# Reading an antibody interface on an archaeal holo-ACP synthase

The starting design is an antibody Fv whose heavy-chain loops lie across a largely helical face of an archaeal holo-ACP synthase, with CDR-L3 alongside them.

Target: MKIKNKIGIGADIVRVNRFEIVKNDKKFLNKVFSKKEIEYCRNKANAAERFAAKFAGKEAVMKAFSAFNKKMNLSDVEIINKNKSPKVIIKNLKGFNINLSLSHERDYAVAFALITKE

Starting Fv: VH: DVQLQESGPSLVKPSQTLSLTCSVTGDSISKDFWSWIRKFPGNRLEYMGYVYPYGLTSYNPSLKSRISITRDTSKNQYYLDLNSVTTEDTATYYCANLADNYWGQGTLVTVSA VL: DIVLTQSPATLSVTPGNSVSLSCRASQSVENSLHWYQQKSHESPRLLIKYASTRESGIPSRFSGSGSGTDFTLSINSVETEDFGMYFCQQQFTVIATFGGGTKLEIK

Backbone model:
């Protein structure tokens, strides 16, 4: 009898120029991003790219968790930078390994999430 | 090729609700800003508001108590409702995605008794 | 609200001559200022984005300059198809605003 490990996969692509507008909307940012995420992104020369990347990351993680029938909001997923790599934090969630990769090129930010049970 | 097409009544009576539909083909409305803009007689353009992913909206303060922008991703349509219209709401109404430079052809709505 | 003031309101020009249209913002919009052309019974046509970047397919006779609060659209050697309305638009804030427009007409 073969036992399959359940894997959640999510990908997302976000247009950076949309976050040229959003970066100036405090109400929108507070609904989607944590204070730590906003502080990280806003104080950088490429703020729109950083917001777009974290937004794509949140979407990718949410999509990956649908394989486990778990629904969450964008604000439930916090992405912080640790040793130049993204780390995903979701409060009150245990038993999962969450791997996230973010990339961007000029006009787009791309995220890929891979989730497995521990 | 992305196309936006407005549809709805061309004549609305004062105090009624103006309701318009934007049908989008060639792109999905489940992402991005999708906006309504109107042009008054005399060529003044007014940005009315947008709908954004997860149903987030923002409206021109001059309209916030009267305006609603909603969407139906299954039909790939988004909508404008403008309540309690007066003759001053007579305008050509456009749906648009400004960031990608997509515009509908516009629909003239006349508010008249 | 960021107010965009365009001048002149009407500009009469003989084809072949060059013109400049002005847009002044009530506060800095950095480079988030765009220029549109609108002819009768047509939707607005984007000409210049981010103050100075020409949209694909727009003739090189159109150019934009400026930043902050003062912006200029220049049309070198105006052609007959260039007559119509010209609008500036800012997207520095979430709610965009448009200038009042400049009508370019044949002299």
């Amino acid at each position: 009898m073969k036992i399959k490990n359940k894997i959640g996969i999510g990908a997302d692509i976000v247009r950076v120029n949309r976050f040229e507008i959003v970066k100036n909307d405090k109400k929108f940012l507070n609904k989607v991003f944590s204070k730590k995420e906003i502080e990280y992104c806003r104080n950088k020369a490429n703020a729109a790219e950083r917001f777009a990347a974290k937004f794509a990351g949140k979407e990718a993680v949410m999509k990956a968790f649908s394989a486990f029938n778990k629904k969450m909001n964008l604000s439930d997923v916090e992405i912080i930078n640790k040793n130049k790599s993204p780390k995903v934090i979701i409060k009150n969630l245990k038993g999962f390994n969450i791997n996230l990769s973010l990339s961007h090129e000029r006009d787009y930010a791309v995220a890929f999430a891979l989730i497995t049970k521990e | 090729d992305v196309q936006l097409q407005e549809s709805g009544p061309s004549l609305v009576k004062p105090s009624q609700t103006l309701s318009l539909t934007c049908s989008v083909t060639g792109d999905s409305i489940s992402k991005d800003f999708w906006s309504w803009i109107r042009k008054f007689p005399g060529n003044r353009l007014e940005y009315m508001g947008y709908v954004y992913p997860y149903g987030l909206t923002s409206y021109n303060p001059s309209l916030k108590s009267r305006i609603s922008i909603t969407r139906d991703t299954s039909k790939n349509q988004y909508y404008l409702d403008l309540n309690s219209v007066t003759t001053e709401d007579t305008a050509t109404y456009y749906c648009a995605n400004l960031a990608d430079n997509y515009w509908g052809q516009g629909t003239l709505v006349t508010v008249s008794a | 609200d960021i107010v965009l003031t365009q001048s002149p309101a009407t500009l009469s020009v003989t084809p072949g001559n060059s013109v400049s249209l002005s847009c002044r913002a009530s506060q800095s919009v950095e480079n988030s200022l765009h220029w549109y052309q609108q002819k009768s019974h047509e939707s607005p046509r984007l000409l210049i984005k981010y103050a100075s970047t020409r949209e694909s397919g727009i003739p090189s006779r159109f150019s934009g300059s400026g930043s902050g609060t003062d912006f200029t659209l220049s049309i070198n050697s105006v052609e007959t198809e260039d007559f119509g309305m010209y609008f500036c638009q800012q997207q520095f804030t979430v709610i965009a605003t448009f200038g009042g427009g400049t009508k370019l007409e044949i002299k």

Every structure and outcome here is a model's prediction, and none comes from the bench. H: and L: mark the antibody's heavy and light chains, numbered sequentially rather than by an antibody scheme. Unprefixed residues belong to the target.

H:K31 forms a salt bridge with D12, H:D32 with R18, and H:D100 with R15 and R18. In CDR-H2, H:Y52 and H:L56 rest against F28, while H:Y54 hydrogen-bonds to E59 and lies against M62 and L74. CDR-L3 meets I21, N24 and D25. Each mutant is compared with the parent, meaning the best design up to that point.

## CDR-H1 and the R18 helix

The first mutant is H:F33->L, and predicted binding holds steady. The phenylalanine in CDR-H1 sits against V22, whereas leucine meets neighboring I21, and new hydrogen bonds to N17 and D25 appear elsewhere. Either greasy side chain seems to suit this nonpolar patch. The parent stays.

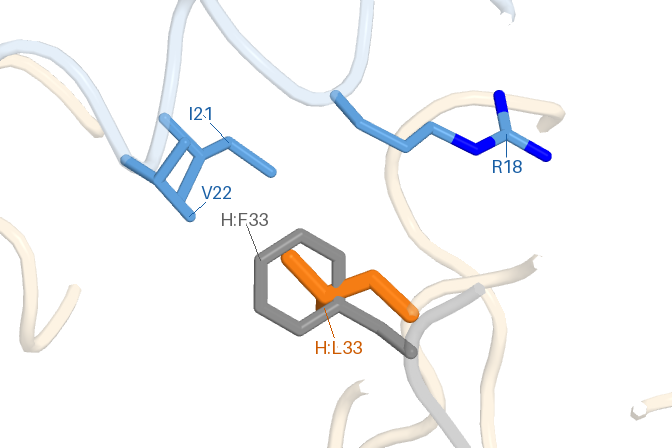
H:F33->L near R18, I21 and V22, with the old side chain gray, the new one orange and target residues blue. Here and below, any dashes link polar atoms that lie close in one sampled model; the description keeps to bonds found in a majority of the models.

Against the parent, H:F33->L with H:D100->V and L:V94->I is predicted to give a poorer binder. H:L33 touches R18 and V22, and L:I94 adds N24 to its D25 contact. Valine in CDR-H3 still reaches R15 but cannot form the aspartate's salt bridges, and H:Y54 loses its bond to E59. Since H:F33->L is neutral alone, the lost charge pairing is a plausible cause, though it is not isolated.

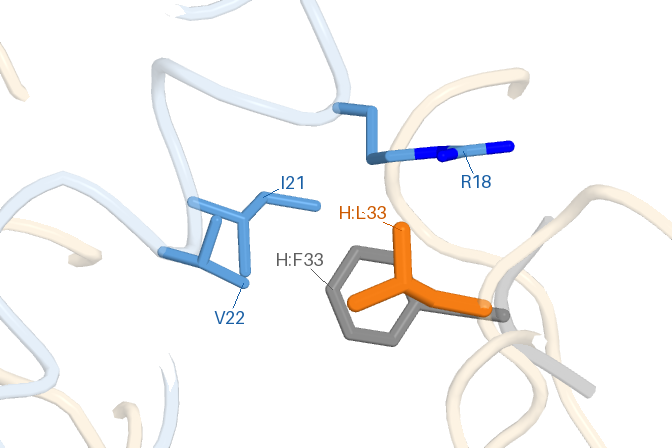
H:F33->L beside R18, I21 and V22.

In silico, H:K31->Y with H:F33->D looks like a major downgrade. The model cannot place this mutant reliably, so there are no new contacts to read. Tyrosine gives up the charge that pairs with D12, and aspartate brings a charge to the position facing nonpolar V22. Either could be costly.

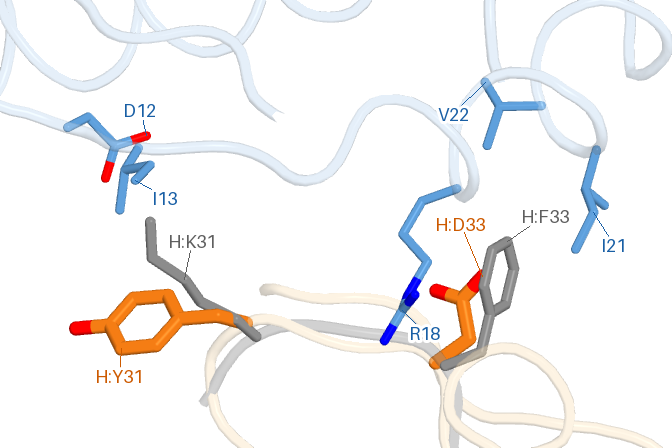
H:K31->Y and H:F33->D laid onto the parent's pose, with D12, I13, R18, I21 and V22.

## CDR-H2 and the F28 helix

With H:S58->D, the Fv likely ranks above the parent as a binder. Serine has no consistent target contact, but aspartate lies against K27 and forms a salt bridge with it. Supplying a partner for that lysine probably explains the gain. This mutant becomes the parent.

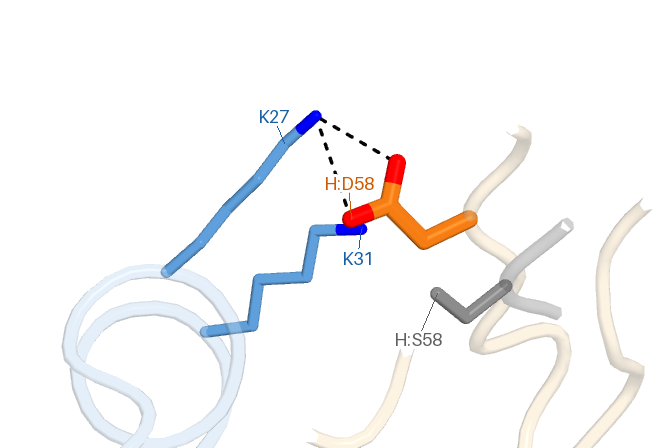
H:S58->D with the target's K27 and K31.

Next come H:Y50->R, H:L56->I and L:E30->L together, and modelled binding drops. Arginine trades a glancing F28 contact for a salt bridge with D25, isoleucine keeps leucine's contacts with F28 and K31, and CDR-L1 loses its faint touch on N24. The Fv also shifts, parting H:Y52 from F55, H:Y54 from M62 and H:K31 from the I13 backbone. A new salt bridge apparently need not pay off when other contacts slip.

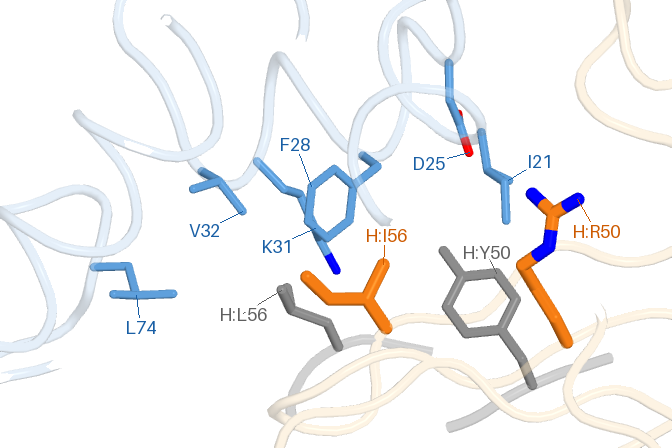
H:L56->I and H:Y50->R among I21, D25, F28, K31, V32 and L74.

The combination H:Y52->R, H:L56->F and H:A99->Q is predicted to leave a far poorer binder, with no dependable placement. In the parent, H:Y52 lies against F28 and F55, an unpromising setting for arginine's charge. The other replacements add bulk at positions already touching F28, K31 and R18, so the blame cannot be divided.

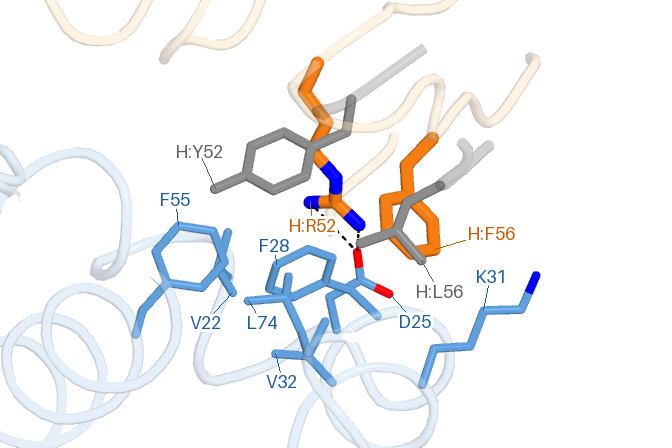
H:L56->F and H:Y52->R with V22, D25, F28, K31, V32, F55 and L74.

Checked computationally, H:L56->G alone looks like a steep downgrade. Leucine covers F28 and K31, while glycine only grazes K31. The Fv moves, and although H:Y50 picks up V22 and D25, contacts with F55, K31 and N24 disappear elsewhere. The leucine probably helps seat CDR-H2, and glycine may also loosen the loop.

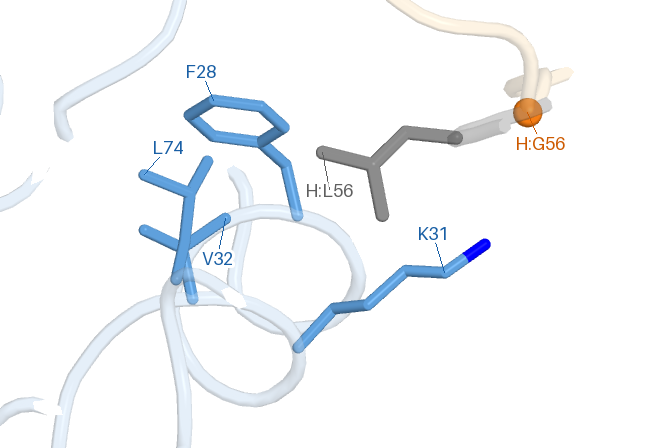
H:L56->G near F28, K31, V32 and L74.

## CDR-L3 and the surrounding heavy-chain loops

With L:F92->Y, the Fv likely ranks alongside the parent as a binder. Both rings rest against N24, and the added hydroxyl finds no evident partner. The parent keeps its phenylalanine.

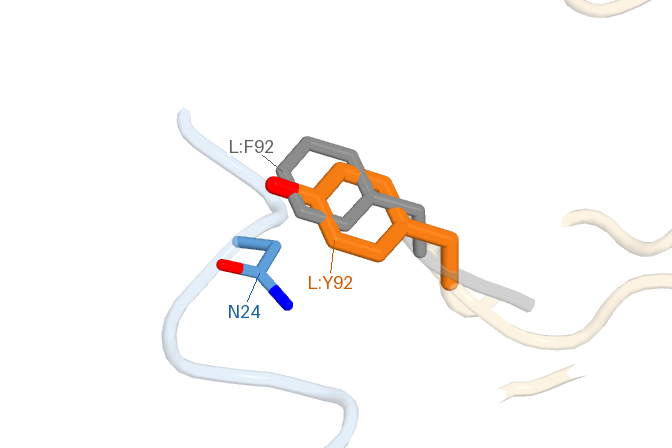
L:F92->Y beside N24.

For H:L56->R, H:D100->E and L:F92->I together, predicted binding drops sharply, and the model settles on no trustworthy arrangement. Arginine puts positive charge near K31, where leucine makes nonpolar contact. Glutamate keeps the charge facing R15 and R18 but changes its reach, and isoleucine removes the ring beside N24. Repulsion from K31 is one possible explanation.

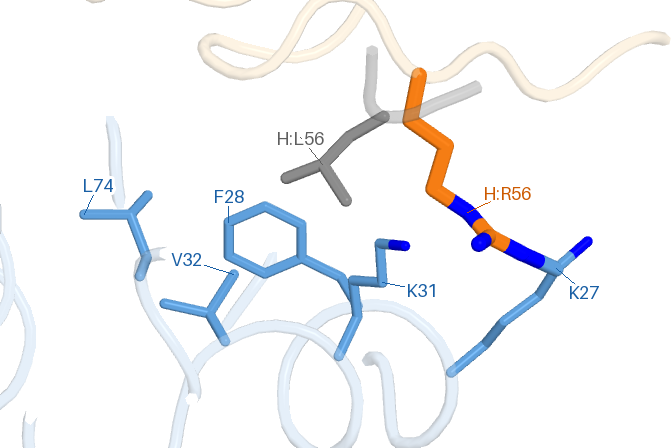
H:L56->R with K27, F28, K31, V32 and L74.

Against the parent, H:A99->D is predicted to make a much poorer binder. Alanine in CDR-H3 sits against R18, so an acid might seem a natural match. Yet aspartate forms no salt bridge, loses the R18 contact and merely brushes I21. A backbone hydrogen bond gained between L:F92 and N24 does not compensate. This spot may favor a small, neutral side chain.

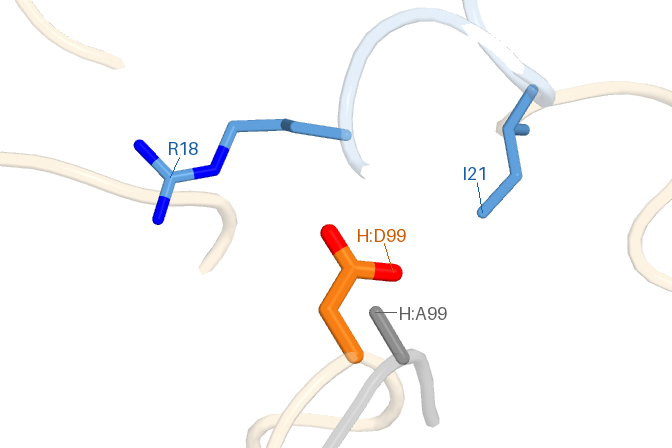
H:A99->D between R18 and I21.

In the model, H:D32->P with H:Y50->F and H:Y54->S looks like a severe downgrade, and the complex has no reliable geometry. Proline removes a salt bridge to R18 and constrains CDR-H1. Serine is probably too short to reproduce tyrosine's bond to E59 or its coverage of M62 and L74. The change at H:Y50, which only skims F28, seems milder but is not tested alone.

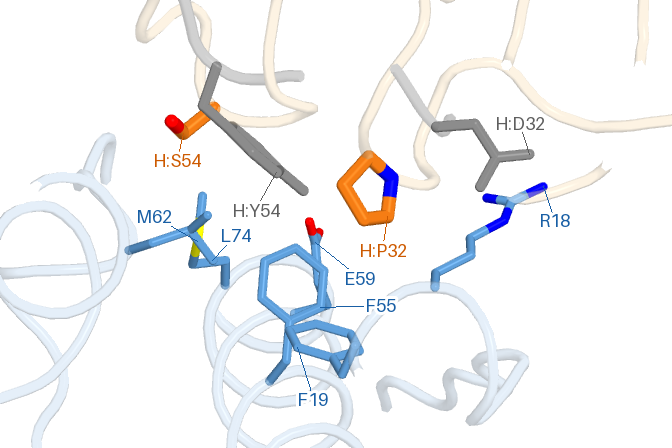
H:Y54->S and H:D32->P with R18, F19, F55, E59, M62 and L74.

With L:T93->E and L:V94->F, the Fv likely ranks above the parent as a binder. Glutamate touches D25 just as threonine does. Phenylalanine retains valine's contacts with V22 and D25, including the backbone hydrogen bond, and extends to I21 and F28. Elsewhere, H:Y52 bonds to E59 and H:L56 reaches F55, while CDR-H1 loses some packing against R18 and V22. Broader nonpolar coverage is a reasonable explanation, although neither replacement is isolated. Both carry forward into the new parent.

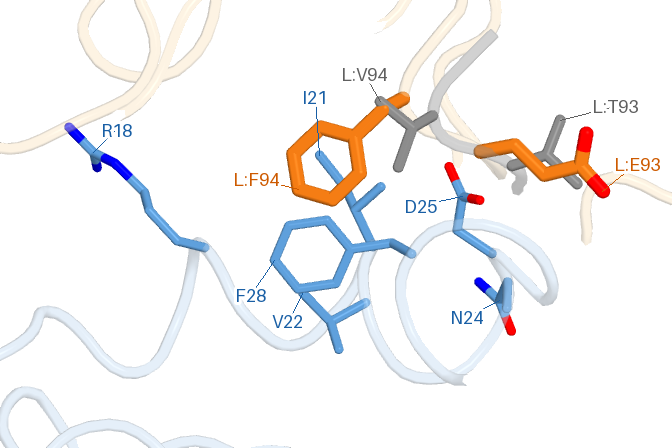
L:V94->F and L:T93->E with R18, I21, V22, N24, D25 and F28.

## The D12 strand, K27 and the I21 patch

When H:K31->I is tried alone, computed binding falls steeply. Lysine pairs with D12 and hydrogen-bonds to the I13 backbone, whereas isoleucine holds no lasting contact. H:L56 also loses L74, and L:E93 loses D25. This position appears to need lysine's long reach and charged tip.

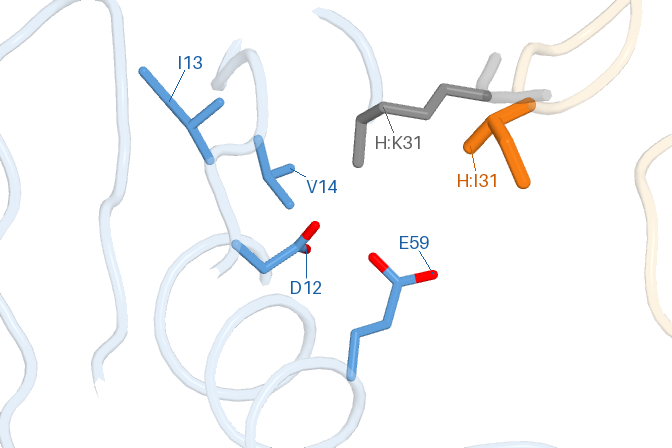
H:K31->I near D12, I13, V14 and E59.

The mutant with H:K31->W, H:D58->Q and L:F92->M is predicted to be a far poorer binder, and its placement is uncertain. It gives up the salt bridges to D12 and K27, along with the ring beside N24. That agrees with the single replacements at H:K31 and H:S58, without showing which loss dominates here.

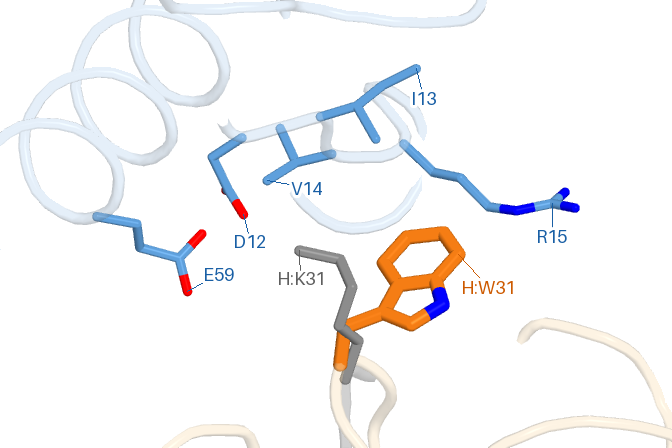
H:K31->W laid onto the parent's pose, with D12, I13, V14, R15 and E59.

In silico, H:D58->Y with L:F94->Y looks like a large downgrade. H:Y58 makes only slight contact with K27 and cannot form the salt bridge. L:Y94 keeps I21, V22 and the backbone bond to D25, but no longer lies against F28 or D25. H:L56 also comes away from F55 and L74. Both the missing charge and a hydroxyl in a greasy patch could contribute.

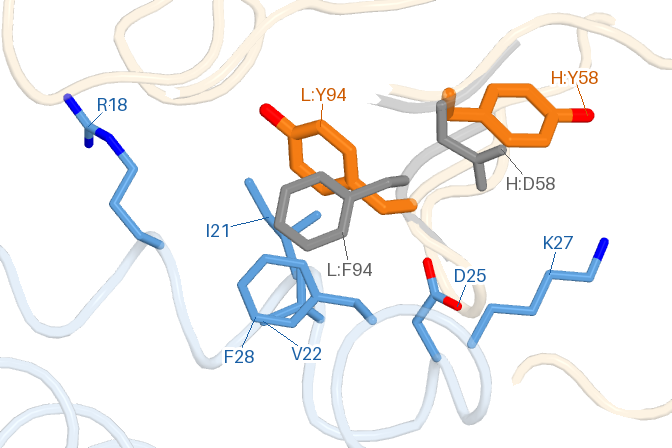
L:F94->Y and H:D58->Y with R18, I21, V22, D25, K27 and F28.

With H:F33->L, H:Y52->F and L:A96->V, the Fv likely ranks above the parent as a binder. H:F52 gives up tyrosine's hydrogen bond to E59 and nestles among R18, F19, V22, F28 and F55. H:L33 meets I21 instead of F28, and L:V96 also reaches I21, where alanine has no stable contact. The Fv shifts, bringing H:Y50 onto V22 and drawing H:L56 away from V32, F55 and L74. A better nonpolar fit probably underlies the gain, but the credit belongs to the set, which is kept.

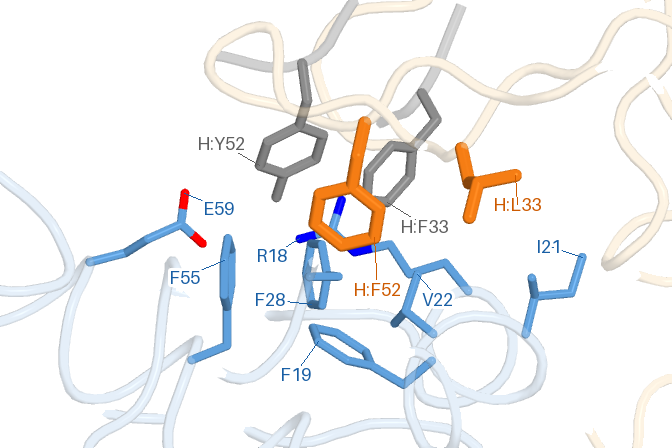
H:Y52->F and H:F33->L with R18, F19, I21, V22, F28, F55 and E59.

## The whole interface

That last mutant is the best overall, with a confidently modelled interface and far better predicted binding than the start. It carries H:F33->L, H:Y52->F, H:S58->D, L:T93->E, L:V94->F and L:A96->V.

Final Fv: VH: DVQLQESGPSLVKPSQTLSLTCSVTGDSISKDLWSWIRKFPGNRLEYMGYVFPYGLTDYNPSLKSRISITRDTSKNQYYLDLNSVTTEDTATYYCANLADNYWGQGTLVTVSA VL: DIVLTQSPATLSVTPGNSVSLSCRASQSVENSLHWYQQKSHESPRLLIKYASTRESGIPSRFSGSGSGTDFTLSINSVETEDFGMYFCQQQFEFIVTFGGGTKLEIK

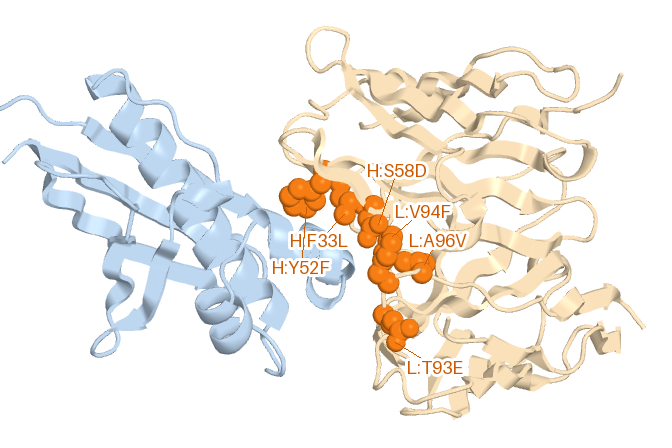
The final complex, with the target pale blue, the Fv pale orange and side chains that differ from the start as orange spheres.

The predictions favor a nonpolar center surrounded by well-placed charges. The patch formed by F19, I21, V22, F28 and F55 takes phenylalanines at H:52 and L:94, leucines at H:33 and H:56, and valine at L:96. Tyrosine at H:54 supplies both a ring for M62 and L74 and a hydrogen bond to E59.

Around that center, the model prefers lysine at H:31 for D12, aspartate at H:58 for K27 and aspartate at H:100 for R15. L:92 accepts either phenylalanine or tyrosine.

The clearest things to avoid are a hydrophobic replacement for H:K31, glycine at H:56 and aspartate at H:99. Charges in the nonpolar center also look unfavorable, though that evidence comes only from combined replacements.